# Fitting a minibinder to a clostridial DUF739 protein

The surface this binder covers, on a DUF739 family protein from Clostridia, is a helical patch rich in isoleucine, bordered by loops that carry aromatic and acidic side chains. The binder is a 93-residue minibinder that lays its second helix across the patch. Every structure and binding effect described here comes from computation, not from measurement.

Target sequence: MDYIFDYSKLKGRTKEQGWTQEAIAERIGISSSAYSTKINNIYEFTQNEIIAIIDCLDIPINEIPAYFFTEKVQKTKQKERTMMNERN

Starting binder: SEEEFKKILRRIKHLLNRAESLLDLLEKAKKKSKSDEANEKIIKKIEIRIILLVIRIEQDVRVIEENDDFEIDEEDKERLKKIIERIKKLFSQ

A model of the two together, with the target as the first chain:
Amino acid sequence: MDYIFDYSKLKGRTKEQGWTQEAIAERIGISSSAYSTKINNIYEFTQNEIIAIIDCLDIPINEIPAYFFTEKVQKTKQKERTMMNERN
Amino acid sequence: SEEEFKKILRRIKHLLNRAESLLDLLEKAKKKSKSDEANEKIIKKIEIRIILLVIRIEQDVRVIEENDDFEIDEEDKERLKKIIERIKKLFSQ
Repeated sequence: MDYIFDYSKLKGRTKEQGWTQEAIAERIGISSSAYSTKINNIYEFTQNEIIAIIDCLDIPINEIPAYFFTEKVQKTKQKERTMMNERN
Repeated sequence: SEEEFKKILRRIKHLLNRAESLLDLLEKAKKKSKSDEANEKIIKKIEIRIILLVIRIEQDVRVIEENDDFEIDEEDKERLKKIIERIKKLFSQ
């Protein structure tokens, strides 16, 4: 899977409703480290995990693409910026 | 790789089958009692599952279409178009 998603809206709603990442991970039945790998695009959320998050955060169906499927800026450009910063 | 694209083509067919089955189930659920709260919760979950399947199908279709050596069957393209039209009709009810 080559898609990289921008989860900023999901993180914002999570914080707005008073959830820590640890708390929402526990609520949906996965470890905090597993949640971190998914929010950072290392692994994909499963369908059941997305359904659980939607239920937990009361996300409207018509907003699902905005929360989970907003594509990030190209991987190459993002990697180049990160590498430059680290070398400085 | 060529084998990875063949797996994606097979997955598209499987996901199309699943989406069609869920749409059939959604249609039946919407014909039941409209005032049943338990039925409304079931309908919402089926709708969410259908949306997620379609998004995955569209992602897989895009991966195939970006490769000039592979293409989606015309039959499967038509199935996807019909699924989208059924969603428009059923979700508005």

Each round makes substitutions in the parent, the best design so far, and compares the variant with it. Substitutions always belong to the binder and come in pairs, so an outcome belongs to the pair.

## The middle of helix 2 and its flanks

Round 1 makes L52F + R56F. Binder L52 rests against target Q47, I50 and F69, while R56 forms a salt bridge with target E44. The variant underperforms the parent in silico. F52 keeps the leucine's partners, but F56 trades the salt bridge for packing on target Q47, and the binder shifts. Binder I48 loses target I54 and I64, and R49 loses its hydrogen bond to target N48. The rings may be too bulky for the original fit.

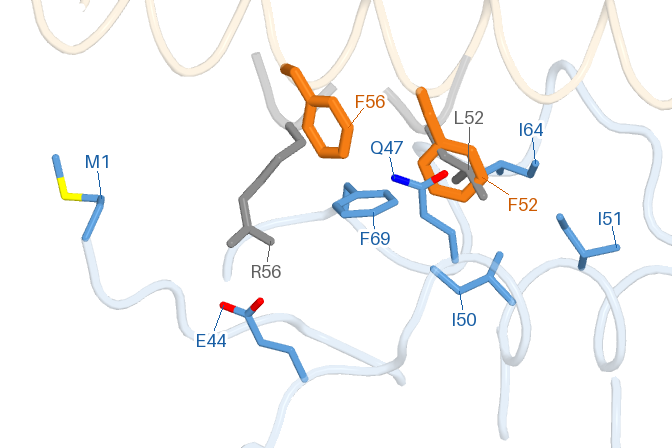
L52F + R56F near target E44, Q47, I50 and F69, with old side chains in gray, new ones in orange and target residues in blue. Each close-up shows one of several predicted models, with close polar atoms joined by dashes; the text follows the consensus of the predictions, so the two can differ.

Round 2, L52F + R62T, changes the same leucine and an arginine paired with target E71. In silico, this design underperforms by a wide margin. Threonine, short and uncharged, finds no lasting partner. F52 packs as leucine did, yet I48 and R49 suffer the same losses as before, which casts suspicion on the shared phenylalanine.

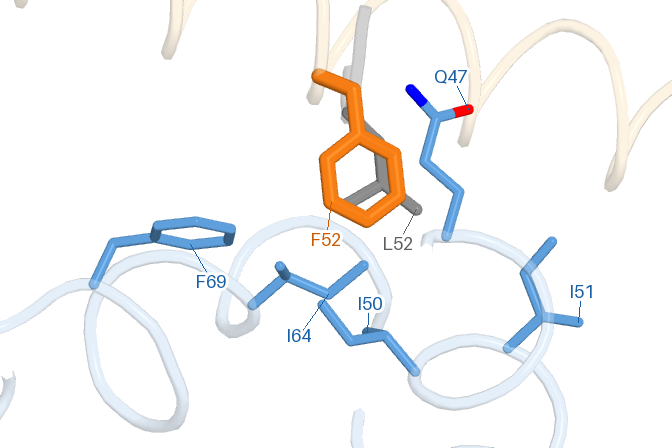
L52F beside target Q47, I50 and F69.

In round 3, K44L + Q59E alters a lysine that grazes target D58 and I61, and a glutamine that packs on target Y3 and makes a backbone hydrogen bond with it. The pair underperforms severely in silico. No reliable binding arrangement emerges, so contacts cannot explain the result. Both changes make the binder more negative, which may suit this acidic surface poorly.

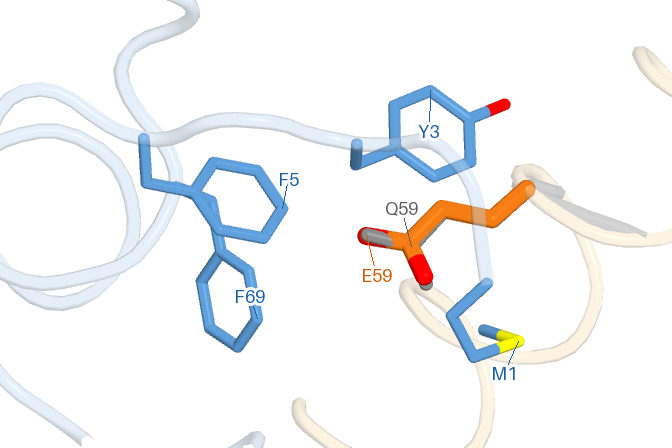
Q59E laid onto the parent's pose, near target Y3, F5 and F69.

Round 4 tries Q59K + V63M at two positions facing target Y3, which Q59 hydrogen-bonds to and V63 only brushes. The result underperforms in silico. K59 still lies against the tyrosine but lacks the hydrogen bond, M63 makes no stable contact, and binder R56 loses target E44. These polar losses are a plausible cause.

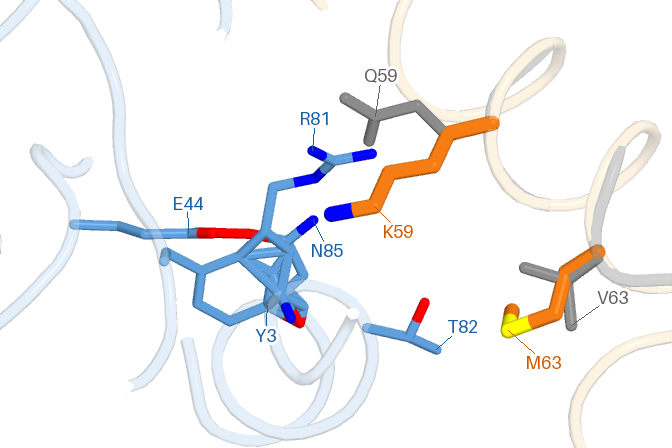
Q59K + V63M near target Y3 and E44, with the old binder laid onto the new pose.

Round 5 introduces K44N + R49V. Binder K44 lightly touches target D58 and I61, while R49 hydrogen-bonds to target Q47 and N48 and leans on target I51. In silico, the variant underperforms heavily. Its placement on the target is uncertain, though valine's side chain cannot supply arginine's hydrogen bonds, and two positive charges are gone.

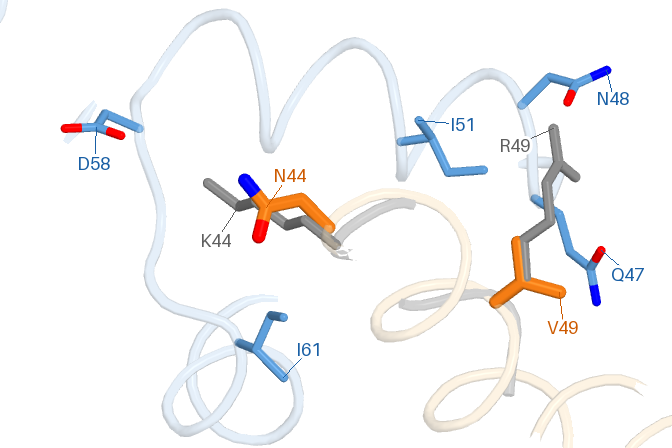
R49V + K44N with target Q47, N48, I51, D58 and I61.

Round 6 combines L52F + Q59F, replacing the leucine on target Q47, I50 and F69 and the glutamine on target Y3. This combination underperforms the parent in silico. F59 reaches target Y3, F5 and F69 but gives up the hydrogen bond, and binder I48 and R49 lose the same partners as in round 1. The added aromatic packing apparently does not cover those costs.

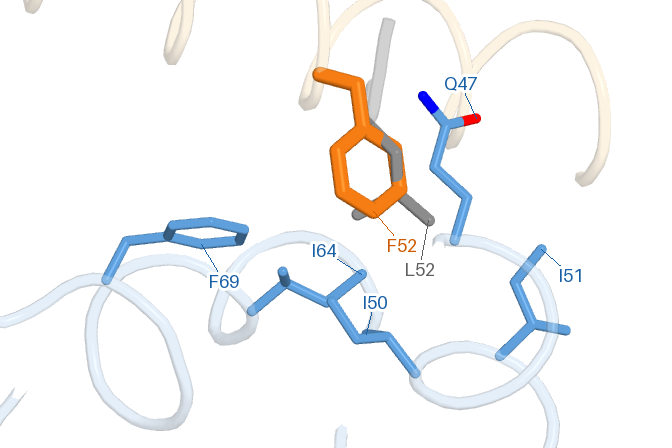
L52F among target Q47, I50, I64 and F69.

Round 7 takes those two positions, one beside target F69 and one bonded to Y3, and makes L52F + Q59K. It underperforms greatly in silico. The binder shifts, the hydrogen bond at 59 disappears, and the I48 and R49 losses recur, although binder K44 gains a salt bridge to target D55. With F52 held constant, lysine at 59 fares worse than phenylalanine, perhaps because its charge sits badly among aromatic rings.

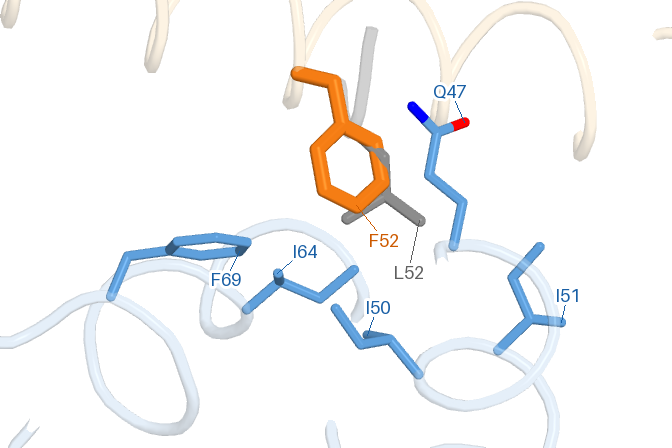
L52F with target Q47, I50, I51 and F69.

For round 8, L52M + R62E puts a flexible chain in place of the leucine on target Q47, I50 and F69, and reverses the charge paired with target E71. The design strongly underperforms in silico. No trustworthy pose is found. Repulsion between the two glutamates is a reasonable guess, but methionine's share cannot be separated out.

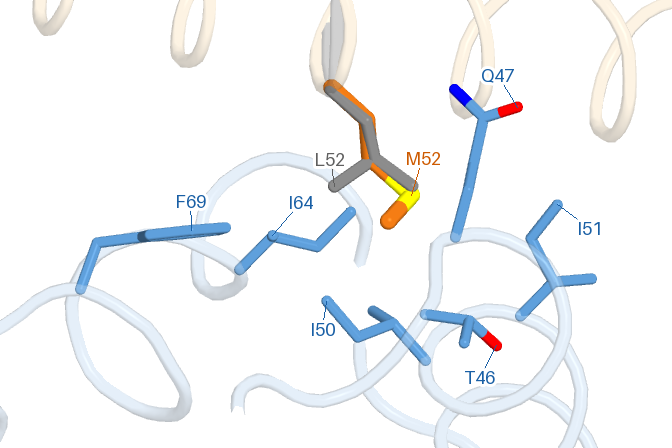
L52M laid onto the parent's pose, near target Q47, I50 and F69.

## The side facing target I61, P65 and F69

Round 9 makes I51V + I55S. Binder I51 has only a glancing contact with target I61, and binder I55 packs against target F69. The variant outperforms in silico and becomes the parent. V51 settles against target I61, I64 and P65, and S55 still meets F69. Farther along, binder R56 gains target Y3, Q59 gains target F5, and D60 makes a backbone hydrogen bond with Y3. Smaller side chains probably let the helix seat more closely.

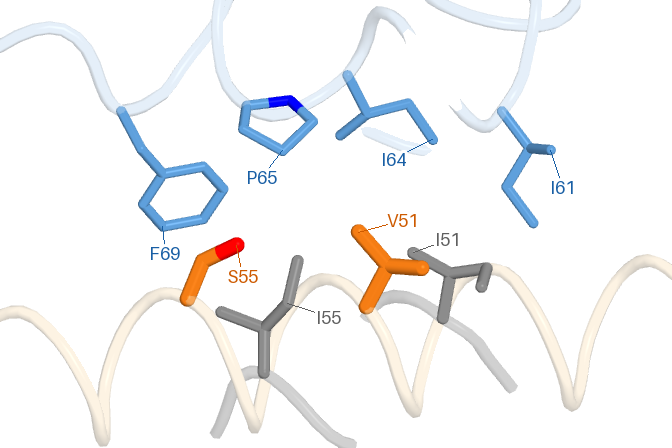
I51V + I55S facing target I61, I64, P65 and F69.

Round 10 swaps charges with K45E + E47K. Binder K45 has no persistent partner, and binder E47 just skims target I61. In silico, the swap outperforms the parent, and both substitutions are carried forward. K47 packs on target I61, which binder V51 now leaves, while E45 grazes target I51. Lysine's long hydrocarbon stem may cover the isoleucine better than glutamate does, though these small changes explain the gain only partly.

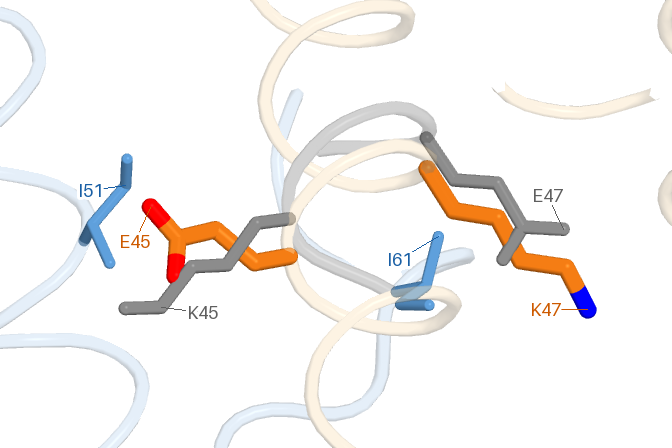
E47K + K45E beside target I51 and I61.

Round 11 tests K44M + S55Q, changing a lysine at the fringe of target I61 and the serine against target F69. The pair underperforms badly in silico. M44 remains marginal. Q55 reaches target P65 as well as F69, but binder V51 moves from P65 to target I61, and K47 loses that isoleucine. This fits the idea that position 55 has little room to spare.

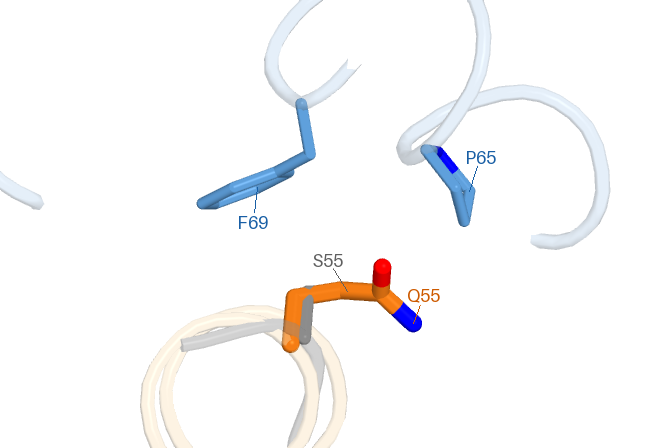
S55Q next to target P65 and F69.

## Helix 1 and the target's N-terminus

Round 12 brings E4R + K7R to the first helix, where binder E4 scarcely touches target M1 and K7 has no regular partner. This design outperforms in silico and takes over as parent. Both arginines form salt bridges with target D2, and R4 also hydrogen-bonds to its backbone. Binder I8 and R11 join in on D2, while R49 gives up its bond to target Q47. A positive cluster around the aspartate likely gives the binder an additional anchor.

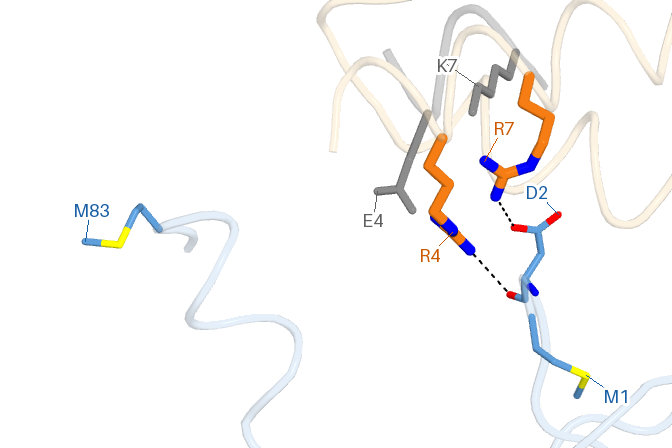
E4R + K7R near target M1 and D2.

## Along the length of helix 2

Round 13 pairs L52F + E66T. The leucine sits on target Q47, I50 and F69, whereas binder E66 makes no consistent contact. In silico, the variant underperforms dramatically. F52 retains those neighbours and T66 stays unengaged, but binder R4 and I8 let go of target D2. Binder I48 holds its contacts this time, so any strain from the ring may be surfacing at helix 1 instead.

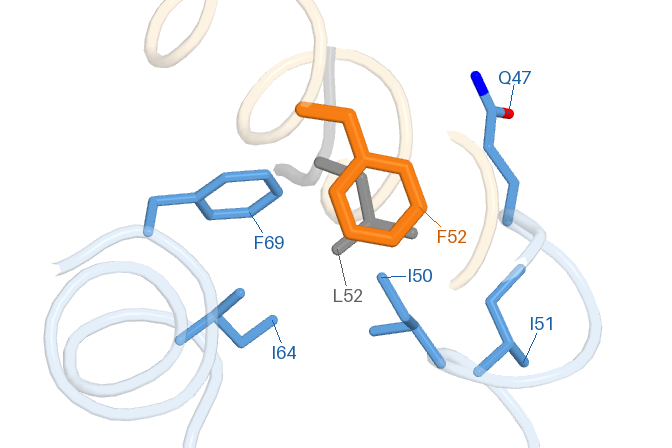
L52F against target Q47, I50 and F69.

Round 14 makes K44R + D60G. Binder K44 brushes target D58 and I61, and D60 hydrogen-bonds to target Y3, partly through backbone. The design underperforms its parent in silico. R44 forms a salt bridge with target D55, but G60 keeps only the backbone bond, and binder Q59 loses its own bond to Y3. A looser hold on the tyrosine, and glycine's tendency to weaken helices, may outweigh the new bridge.

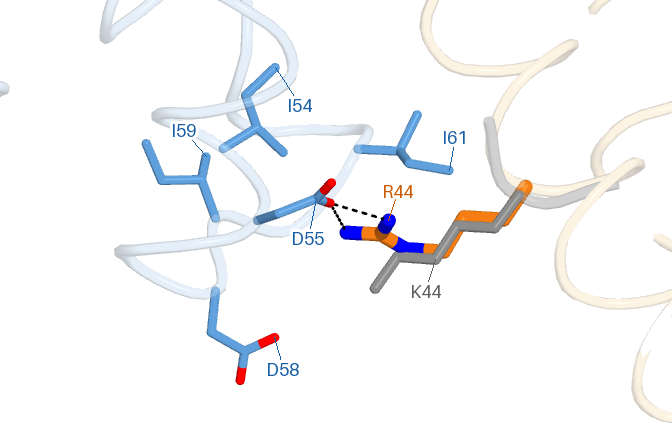
K44R near target D55, D58 and I61.

In round 15, the substitutions are I48L + R49K. Binder I48 contacts target I54, I61 and I64, and R49 bonds to target N48 while lying on target I51. Chemically conservative as it is, the pair underperforms sharply in silico. L48 retains only I61, and K49 stays on I51 but exchanges N48 for Q47. Binder R4 also loses its salt bridge to target D2. Isoleucine's branching pattern seems to matter here, beyond simple hydrophobicity.

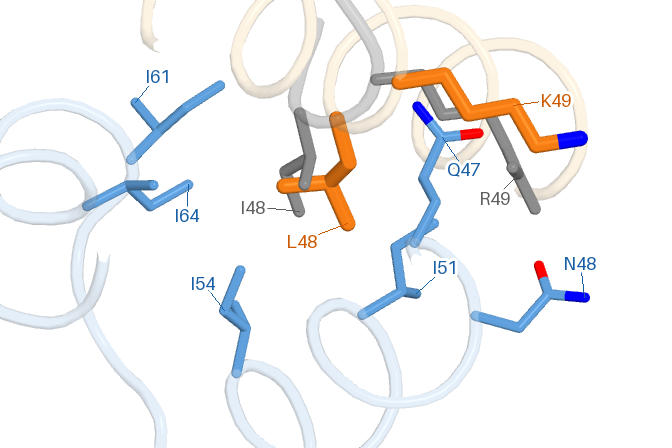
I48L + R49K with target Q47, N48, I51, I54, I61 and I64.

Round 16, I8V + I48E, shortens the binder isoleucine on target D2 and puts a charge on the one among target I54, I61 and I64. In silico, it underperforms by a long way. The complex cannot be modelled with confidence. The expected cost of burying a carboxylate among isoleucines is the likeliest explanation.

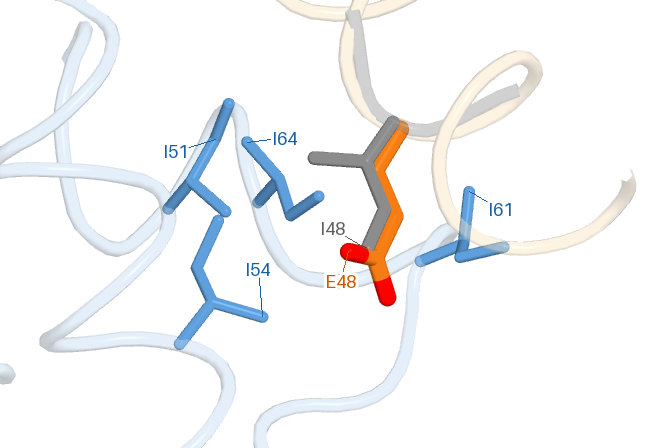
I48E laid onto the parent's pose, among target I51, I54, I61 and I64.

Round 17 installs K44Y + Q59Y. Binder K44 lies at the edge of target D58 and I61, while Q59 bonds to target Y3 and packs on Y3, F5 and F69. The variant underperforms steeply in silico. Y44 makes only faint contacts. Y59 touches target Y3, F5 and E71 and bonds to the backbone of target I4, but binder D60 loses its backbone bond with Y3, and R4 and I8 each lose a contact with target D2. The large ring may disturb the target's N-terminal segment.

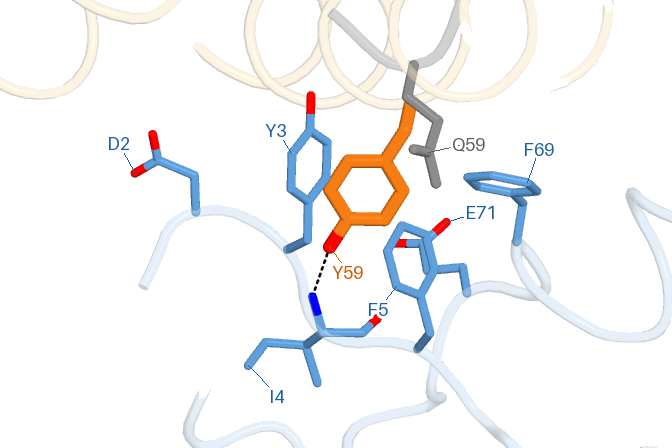
Q59Y near target Y3, I4, F5 and E71.

Round 18 uses K44R + D60Y, replacing the lysine near target D58 and I61 and the aspartate bonded to target Y3. A large deficit results, with the design underperforming in silico. R44 bridges to target D55, but Y60 drops the bonds to Y3, and binder R4, R7 and I8 each lose a contact with target D2. Since round 14 shares K44R, tyrosine at 60 looks more damaging than glycine, possibly through crowding.

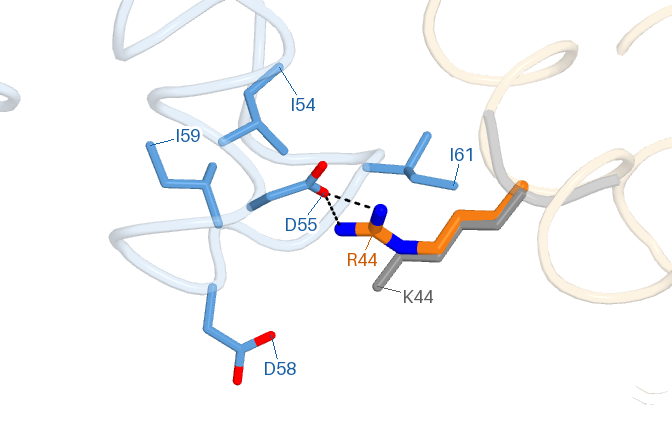
K44R beside target I54, D55 and D58.

Round 19 makes R49K + R56K. Binder R49 engages target N48 and I51, and R56 packs on target Y3 while pairing with target E44. In silico, the lysine version underperforms. K49 keeps I51 and K56 keeps the salt bridge, but the N48 bond and the Y3 packing vanish. Charge alone seems insufficient, as arginine's flat guanidinium group offers more hydrogen bonding and a broader packing face.

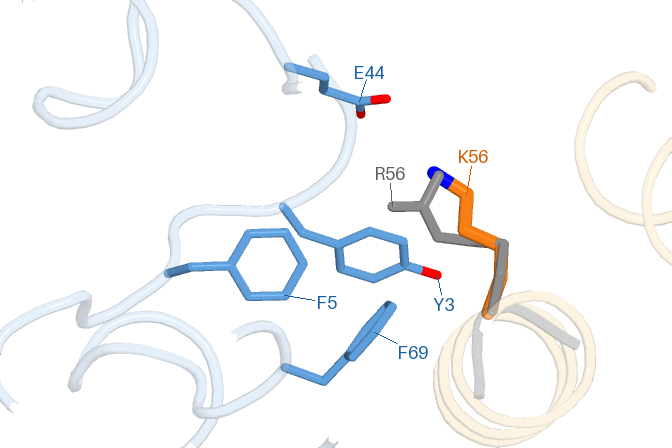
R56K with target Y3, F5, E44 and F69.

## What this surface asks of a binder

The best design overall is the one from round 12, carrying E4R + K7R + K45E + E47K + I51V + I55S. It far outperforms the starting binder in silico, and its interface is predicted with confidence.

Final binder: SEERFKRILRRIKHLLNRAESLLDLLEKAKKKSKSDEANEKIIKEIKIRIVLLVSRIEQDVRVIEENDDFEIDEEDKERLKKIIERIKKLFSQ

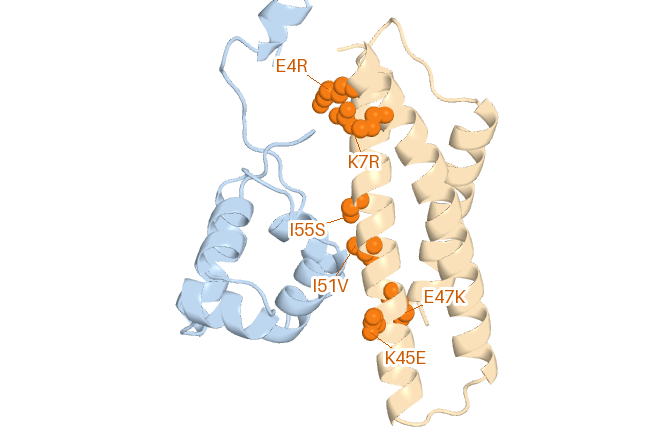
The whole final complex, with the target in pale blue, the binder in pale orange and side chains that differ from the start as orange spheres.

The predictions favor a compact hydrophobic centre on helix 2: isoleucine at binder position 48 against target I54, I61 and I64, and leucine at 52 against target Q47, I50 and F69. They also favor the small pair V51 and S55 facing target I64, P65 and F69, and binder K47, introduced with E45, over target I61.

Around that centre, the modelled preference is for arginines: binder R49 at target N48, R56 at E44, R62 at E71, and R4, R7 and R11 around D2, where binder I8 also packs. Binder Q59 and D60 supply hydrogen bonds to target Y3.

With the caution that no substitution is tested alone, the predictions argue against aromatic rings at binder positions 52, 56, 59 and 60, a long side chain at 55, and acids at 48, 59 or 62. No variant that replaces binder K44 comes out ahead, even with a new salt bridge. A new contact is expected to help only if the binder keeps its hold on both the isoleucine patch and the target's N-terminal segment.